# Tuning an antibody against the tryptophan-bearing face of a cupin

The target, a cupin from an Alphaproteobacteria bacterium, has just one tryptophan. It sits in a patch of strands and loops alongside a glycine-rich turn and a pair of glutamates.

Target sequence: MTEQEFRDLASRDGFAEPALVEWGAGLINEEHTHDFTARIYVLSGELKIVCADRTSICQVGDHDALDAGTPHTEYVGTEGVAFLAARKSG

Starting antibody Fv: VH: QVQLVQSGAEVRKPGASVTVSCKTSGYTYTNSYTVWVRQAPGQGLEWMGVIIDIVDFTYFAQKFKGRVTLTRDTSTSTVFMELSSLRSDDTAIYYCARNHRFEDGGTPQYAIAFWGQGTLVTVSS VL: DIVMTQSPLSLPVTPGEAASISCRSSQSLLNPGGPTKLDWYLQKPGQSPQLLIYLVSNRYTGVPHRFSGSGSGTEFTLKISRVEAEDVGVYYCMQRRSGMTFGQGTKVEIK

Co-folded model of the target and the binder:
């Protein structure tokens, strides 16, 4: 999936305009939830997302999605991560 | 009751390696992480690195990259810190500490709240 | 690496007086989508560090209400409203926004 394809699908599926998020190397966001559905597209670096039933390792060009209310933990790789985040109110 | 128990004091010569262990008891070894911090005599706290319980992830302070290795044995709830190519200025007390999940007002919170007793490593000729 | 700078480095106080310790980061500690990852520790003489304040302003379990934390972005403060003899030791701020970094420490002493 390309960045433009990600943006097009997010728009088609009713997500808000994707925003750039940059997180620093080695950041750990302990388990939490969001009240929105999220889609992400990684532009640089690496992000690990750990849920109860899966672990997702997202590198450049990878994408992932989380439904509203899904508990998850985020681990940022050693070079940091930059990603597009599209949100849809749940 | 959670306790972190570290291995005993070590004496090494310059150029050697040392391994310090940190065993957690009274705590479920899931979805948490362990950090290593040292303190040279009369000095402040200095973070060395972090290792995660359930994913293959380590991250090190730039100063220690290439000399520090963190490993874990989940069957014994033990984390190991190895420091190689020792020099006299590596003489310090080495602490392990763990991130802890606790309830505050019915909401899960997380903080690095459990600390080991410290392990003195002395590097001398 | 994010550098944490504490002020003052030495803080002699009279029992019953207030104390204030500042901590400044070389980069913003704002964490988009999450809480600001800035904690405070006390190391009493001869002891391991103990957690006082987590995520800027939250007192850890059992920490007296005379301790409070505040701040945002790059500027953070720990206050002790009324210093007691058992508060003696070295206070450290620590960021965990990117890696982890301690300030130099502030030694609090009774004069």

Structures and binding changes were all computed, not measured, with each outcome reflecting how a model judged the variant's predicted interface. Numbering is sequential along each chain. Every round mutated the best design so far, called the parent.

## Round 1: heavy-chain Y to R at position 59, light-chain K to H at position 37

The pair was predicted to diminish binding. Light-chain K37, in CDR-L1, had lain against target L27 and N29, hydrogen-bonded to the I28 backbone and formed a salt bridge with E30. The shorter histidine only grazed them. In CDR-H2, arginine gave up the tyrosine's contacts with target A25 and G26, keeping T78 and adding G77.

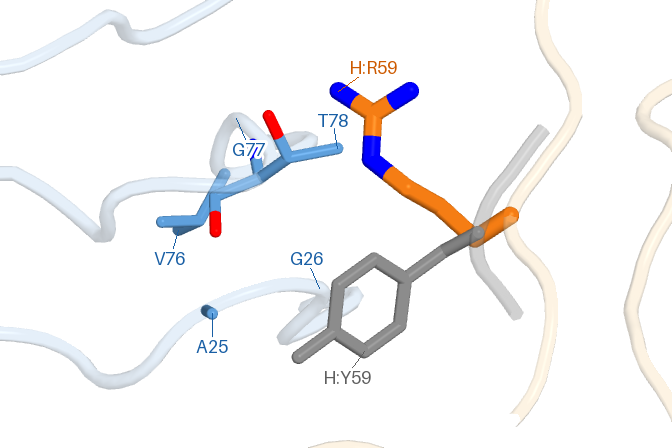
Heavy-chain Y to R at position 59, with the old side chain gray, the new one orange and target A25, G26 and V76 to T78 blue. These views use one predicted model apiece and draw its polar contacts as dashes; only those that persist from model to model count as bonds in the text.

## Round 2: heavy-chain I to Q at position 52, light-chain K to Q at position 37

These glutamines were computed to be unfavorable. Heavy-chain Q52 kept its contact with target Y75 and added a hydrogen bond. Light-chain Q37 bonded to target N29 and the I28 backbone but, being neutral, lost the E30 salt bridge, a plausible cost.

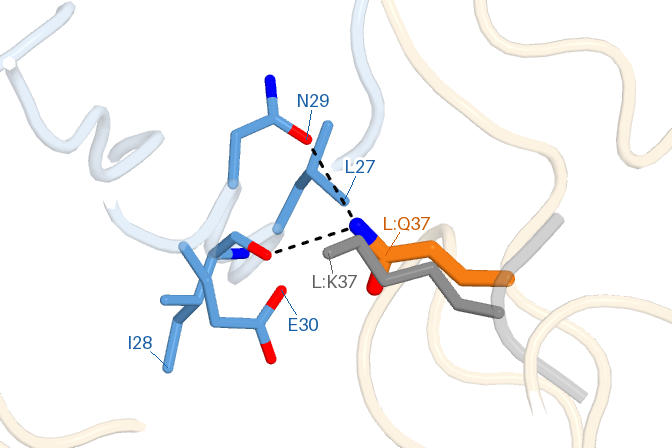
Light-chain K to Q at position 37, beside target L27 to E30.

## Round 3: heavy-chain Y to D at position 33, heavy-chain N to T at position 99

This combination was predicted to be severely damaging, and no reliable complex emerged. Heavy-chain Y33, in CDR-H1, had rested on target I28 and hydrogen-bonded to E30, whereas N99 only skimmed E30. Losing the ring and putting an acid near a glutamate may both have hurt.

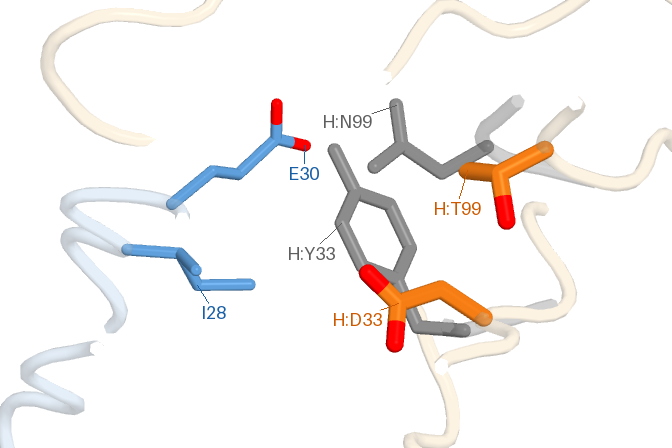
Heavy-chain Y to D at position 33 and N to T at position 99, near target I28 and E30.

## Round 4: heavy-chain Y to N at position 33, heavy-chain I to M at position 54

The mutations were expected to reduce affinity sharply. Heavy-chain N33 hardly reached target I28 or E30, and M54 lost the isoleucine's faint contact with target V50. Even a neutral replacement apparently could not do the tyrosine's job.

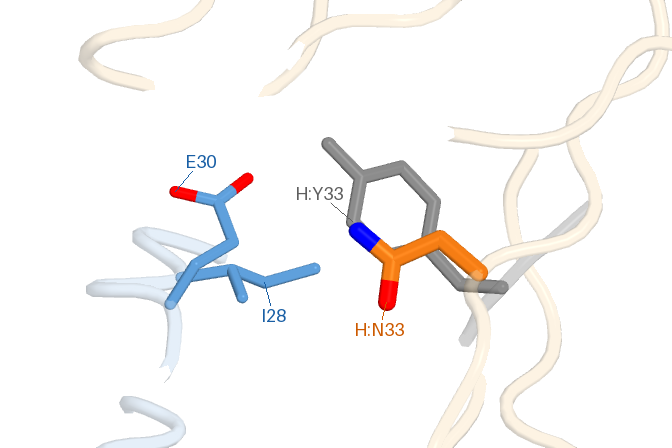
Heavy-chain Y to N at position 33, near target I28 and E30.

## Round 5: heavy-chain V to Y at position 55, heavy-chain Y to V at position 59

The swap was predicted to be tolerated, with no clear gain, so the parent stayed. Heavy-chain position 55 traded target Y75 for K48, V50 and a hydrogen bond to T55. Heavy-chain V59 lay against target G26, G77 and T78 but left A25. Gains and losses may have cancelled.

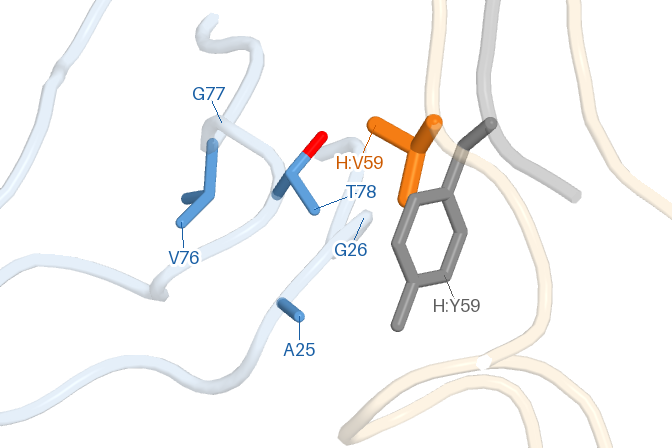
Heavy-chain Y to V at position 59, beside target A25, G26 and V76 to T78.

## Round 6: heavy-chain V to A at position 50, light-chain K to G at position 37

Trimming both side chains was predicted to diminish binding. Heavy-chain V50 had only brushed target I28, while light-chain G37 forfeited all the lysine's contacts. Every replacement of that lysine had now lost the salt bridge and fared worse, though always alongside another mutation.

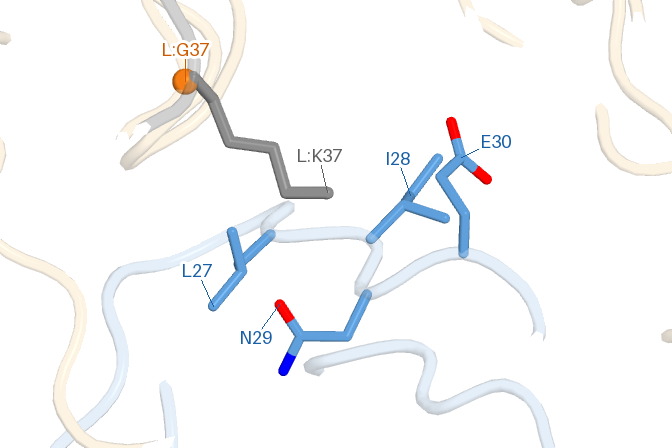
Light-chain K to G at position 37, beside target L27 to E30.

## Round 7: light-chain P to E at position 32, light-chain S to Q at position 98

Together these were predicted to boost binding, and the variant became the parent. Light-chain E32 kept the proline's backbone hydrogen bond to target W23. Q98, in CDR-L3, stayed against target G24 but lost the serine's bond to the A25 backbone. These contacts did not explain the gain.

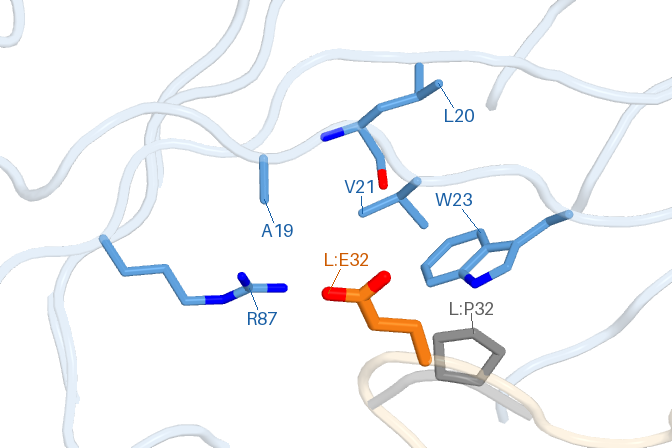
Light-chain P to E at position 32, near target A19 to V21, W23 and R87.

## Round 8: heavy-chain Y to S at position 59, heavy-chain Y to W at position 110

This pairing was computed to be unfavorable. In CDR-H3, tryptophan covered target E30 and E31 much as tyrosine had. Heavy-chain S59 retained only a glancing contact with target G26, so it may have been too small to fill the space.

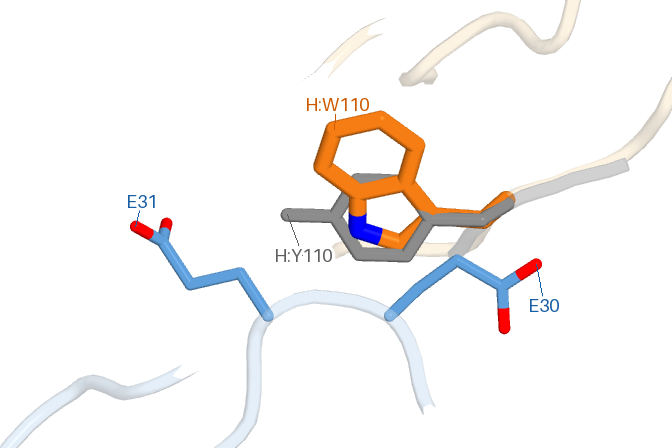
Heavy-chain Y to W at position 110, beside target E30 and E31.

## Round 9: heavy-chain I to Y at position 52, light-chain G to P at position 33

The changes were expected to reduce affinity. Heavy-chain Y52 added target I28 to its Y75 contact, and light-chain P33 just grazed target W23 and R87. The contacts showed no obvious fault, though proline restricts a loop where glycine leaves it flexible.

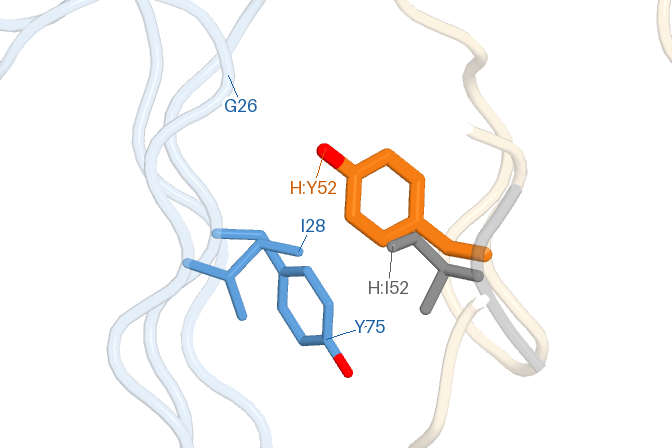
Heavy-chain I to Y at position 52, near target G26, I28 and Y75.

## Round 10: heavy-chain N to V at position 31, heavy-chain Y to V at position 59, light-chain R to F at position 97

The trio was predicted to diminish binding greatly. Heavy-chain V31 lost hydrogen bonds to target T73 and Y75, and V59 touched only target G26 and G77. Light-chain F97 met target L27 but surrendered the arginine's W23 contact and its bond to the E22 backbone. Since V59 had appeared in a tolerated pair, the lost hydrogen bonds seemed the likelier cause.

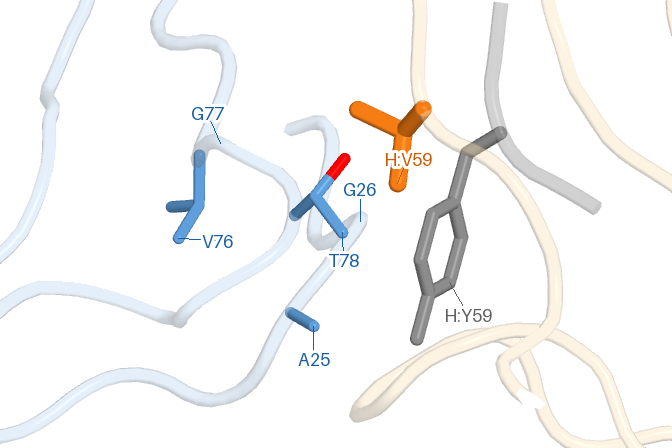
Heavy-chain Y to V at position 59, beside target A25, G26 and V76 to T78.

## Round 11: light-chain R to H at position 97, light-chain Q to S at position 98

Predicted binding hardly moved, and the parent was kept. Light-chain H97 left target E22 and W23 and only skimmed L27. The restored serine regained its bond to the target A25 backbone, perhaps offsetting that loss.

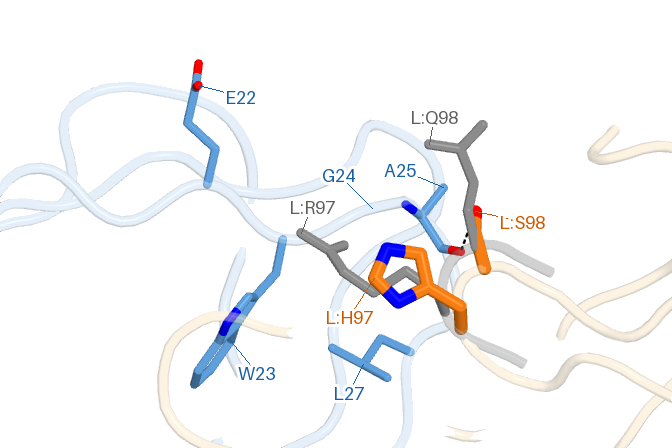
Light-chain R to H at position 97 and Q to S at position 98, near target E22 to A25 and L27.

## Round 12: light-chain R to Y at position 97, light-chain Q to S at position 98

This version was predicted to be advantageous and became the parent. It differed from the previous variant only at light-chain position 97, which singled out tyrosine over histidine. The ring lay against target W23, G24 and L27, and the residue hydrogen-bonded to the backbone at E22 and G24. Tyrosine seemed to suit a spot offering both nonpolar surface and exposed backbone.

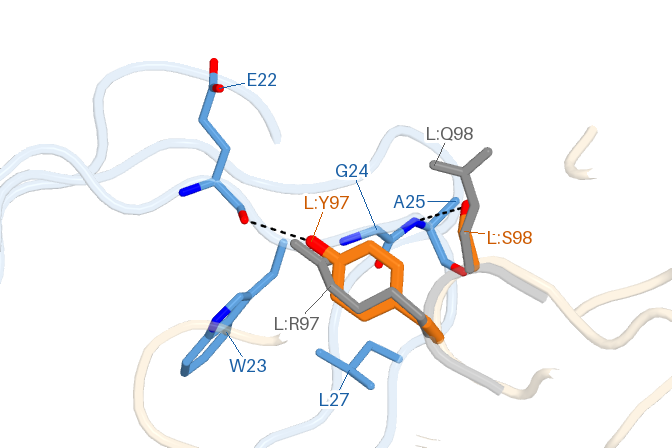
Light-chain R to Y at position 97 and Q to S at position 98, near target E22 to A25 and L27.

## Round 13: heavy-chain E to I at position 103, light-chain G to F at position 33

The pair was computed to be strongly unfavorable. Heavy-chain position 103 had no lasting target contact before or after. Light-chain F33 reached target V21 and R87, but its neighbor E32 lost V21, and light-chain Y97 lost its bond to target G24. The bulky ring may have unsettled the loop.

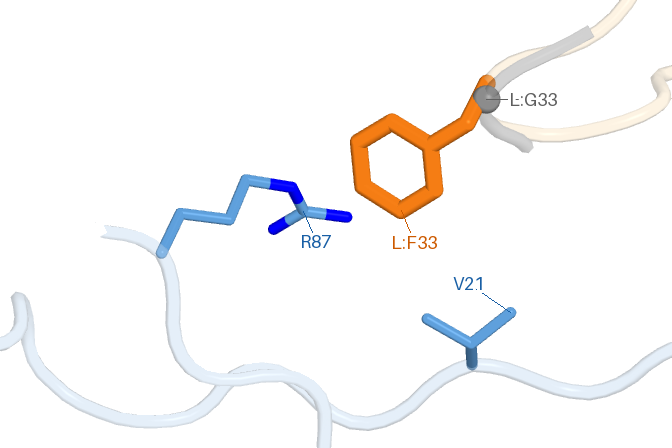
Light-chain G to F at position 33, beside target V21 and R87.

## Round 14: heavy-chain D to S at position 53, light-chain G to F at position 33

A large drop in affinity was expected here too. Heavy-chain position 53 stayed clear of the target, light-chain F33 again met target V21 and R87, and heavy-chain N99 lost a bond to target E30. The repeat cast suspicion on the phenylalanine, despite its extra contacts.

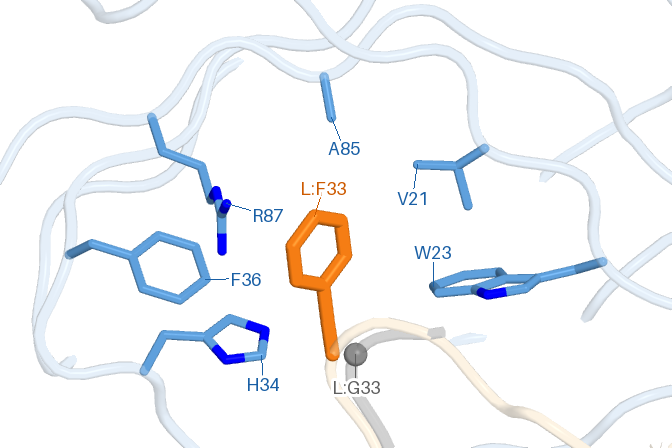
Light-chain G to F at position 33, among target V21, W23, H34, F36, A85 and R87.

## Round 15: heavy-chain Y to D at position 110, light-chain E to I at position 32, light-chain G to W at position 99

These mutations were expected to enhance affinity, and all were carried forward. Light-chain W99 kept the glycine's backbone bond to target A25 and spread over A25, G26 and T78, while heavy-chain Y59 withdrew from the first two. Light-chain I32 preserved the contacts with target V21 and W23. Heavy-chain D110 put a like charge near target E30, normally a liability, but heavy-chain R101 newly engaged E31. No single mutation could be credited.

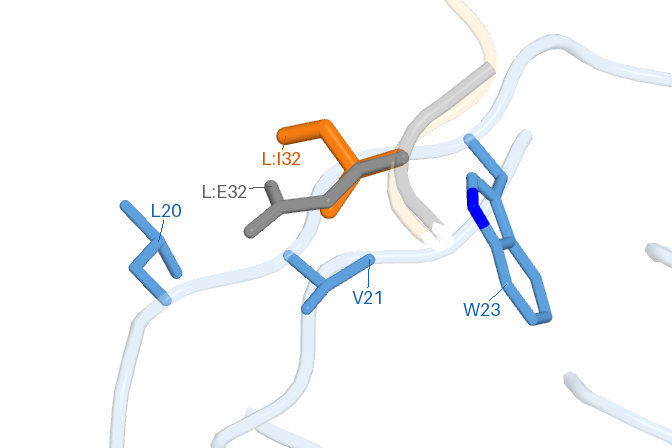
Light-chain E to I at position 32, beside target L20, V21 and W23.

## Round 16: heavy-chain I to T at position 52, heavy-chain I to Y at position 54

Replacing both isoleucines was predicted to be very damaging. Heavy-chain T52 still touched target Y75, but Y54 moved from Y75 to target V50. Heavy-chain Y33 and R101 lost hydrogen bonds to target E30 and E31, respectively. New contacts elsewhere apparently did not compensate.

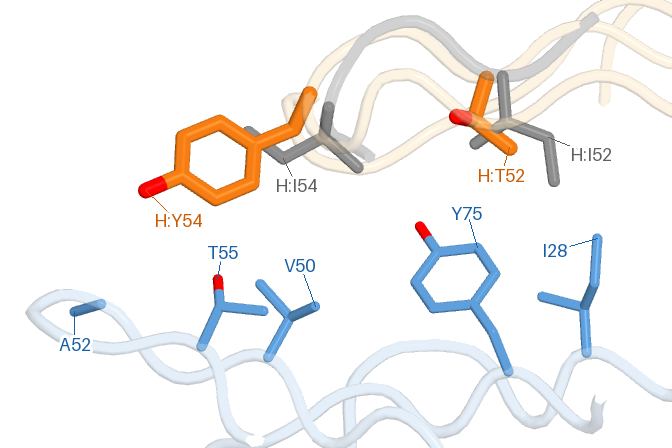
Heavy-chain I to T at position 52 and I to Y at position 54, near target I28, V50, A52, T55 and Y75.

## Round 17: heavy-chain Y to F at position 33, light-chain G to Q at position 33, light-chain Y to F at position 97

This set was predicted to diminish binding drastically, leaving no trustworthy model of the complex. It stripped the hydroxyls from tyrosines that had bonded to target E30 and to the E22 and G24 backbone. It also replaced the glycine near target R87, so the blame could not be divided.

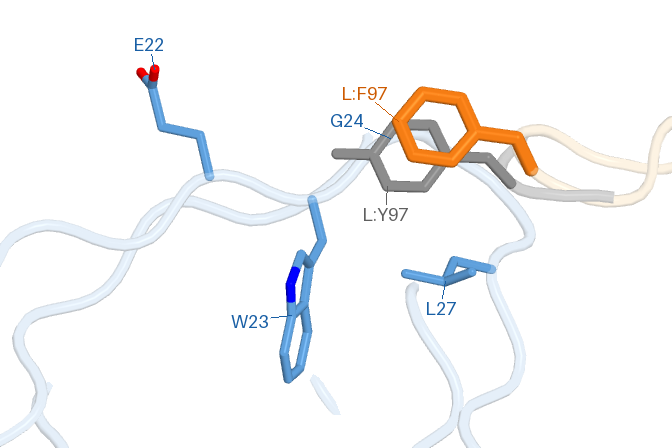
Light-chain Y to F at position 97, near target E22 to G24 and L27.

## Round 18: heavy-chain R to H at position 101, light-chain N to Y at position 31, light-chain I to M at position 32

The changes were predicted to be tolerated without improving on the parent. Heavy-chain H101 held a hydrogen bond to target E31 but lost the salt bridge. Light-chain Y31 kept the bond to target N29 and exchanged one to W23 for packing against W23, L27 and N29. Light-chain M32 matched the isoleucine's contacts.

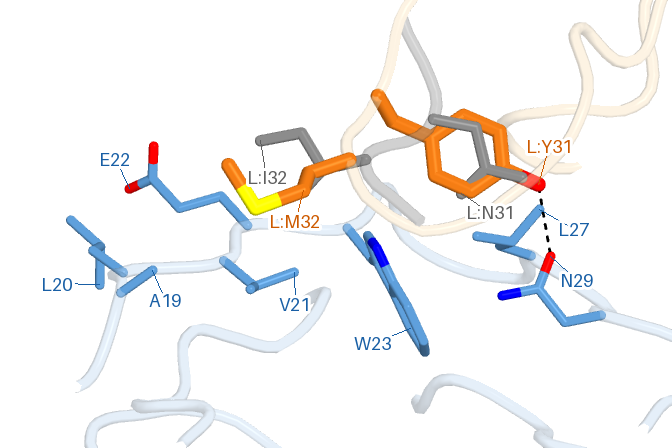
Light-chain N to Y at position 31 and I to M at position 32, near target A19 to W23, L27 and N29.

## What this target wants

The round 15 design was the best overall, with a confidently modelled interface and far better predicted binding than the start. It carried heavy-chain D110 and light-chain I32, Y97 and W99.

Final sequence: VH: QVQLVQSGAEVRKPGASVTVSCKTSGYTYTNSYTVWVRQAPGQGLEWMGVIIDIVDFTYFAQKFKGRVTLTRDTSTSTVFMELSSLRSDDTAIYYCARNHRFEDGGTPQDAIAFWGQGTLVTVSS VL: DIVMTQSPLSLPVTPGEAASISCRSSQSLLNIGGPTKLDWYLQKPGQSPQLLIYLVSNRYTGVPHRFSGSGSGTEFTLKISRVEAEDVGVYYCMQRYSWMTFGQGTKVEIK

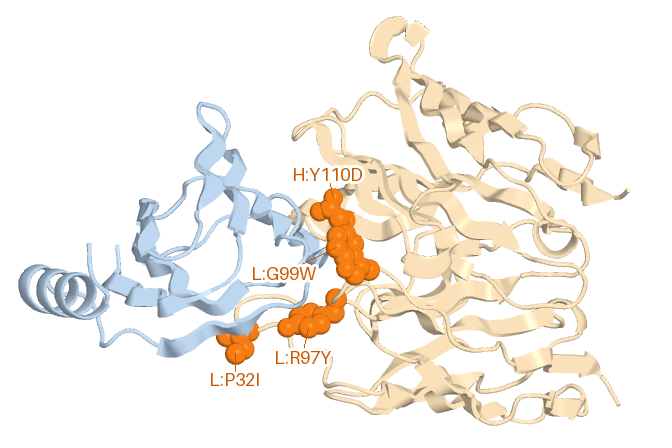
The final complex, with the target pale blue, the binder pale orange and side chains that differ from the start as orange spheres.

Around target I28 and E30, the predictions favor tyrosine at heavy-chain position 33 and lysine at light-chain position 37, with light-chain R96 supplying another salt bridge. Along target E22 to L27, they favor aromatic cover combined with hydrogen bonds to the backbone, as light-chain Y97, S98 and W99 provided. Against target Y75, they favor keeping heavy-chain I52 and I54.

Light-chain position 32 appeared permissive, since every residue tried there could bond to target W23 through its backbone. Its neighbor, light-chain G33, is best left alone, as every variant replacing it was predicted to bind worse. The predictions also argue against removing the positive charge at light-chain position 37 or trading the bonding tyrosines for phenylalanine, although these lessons came from combined mutations.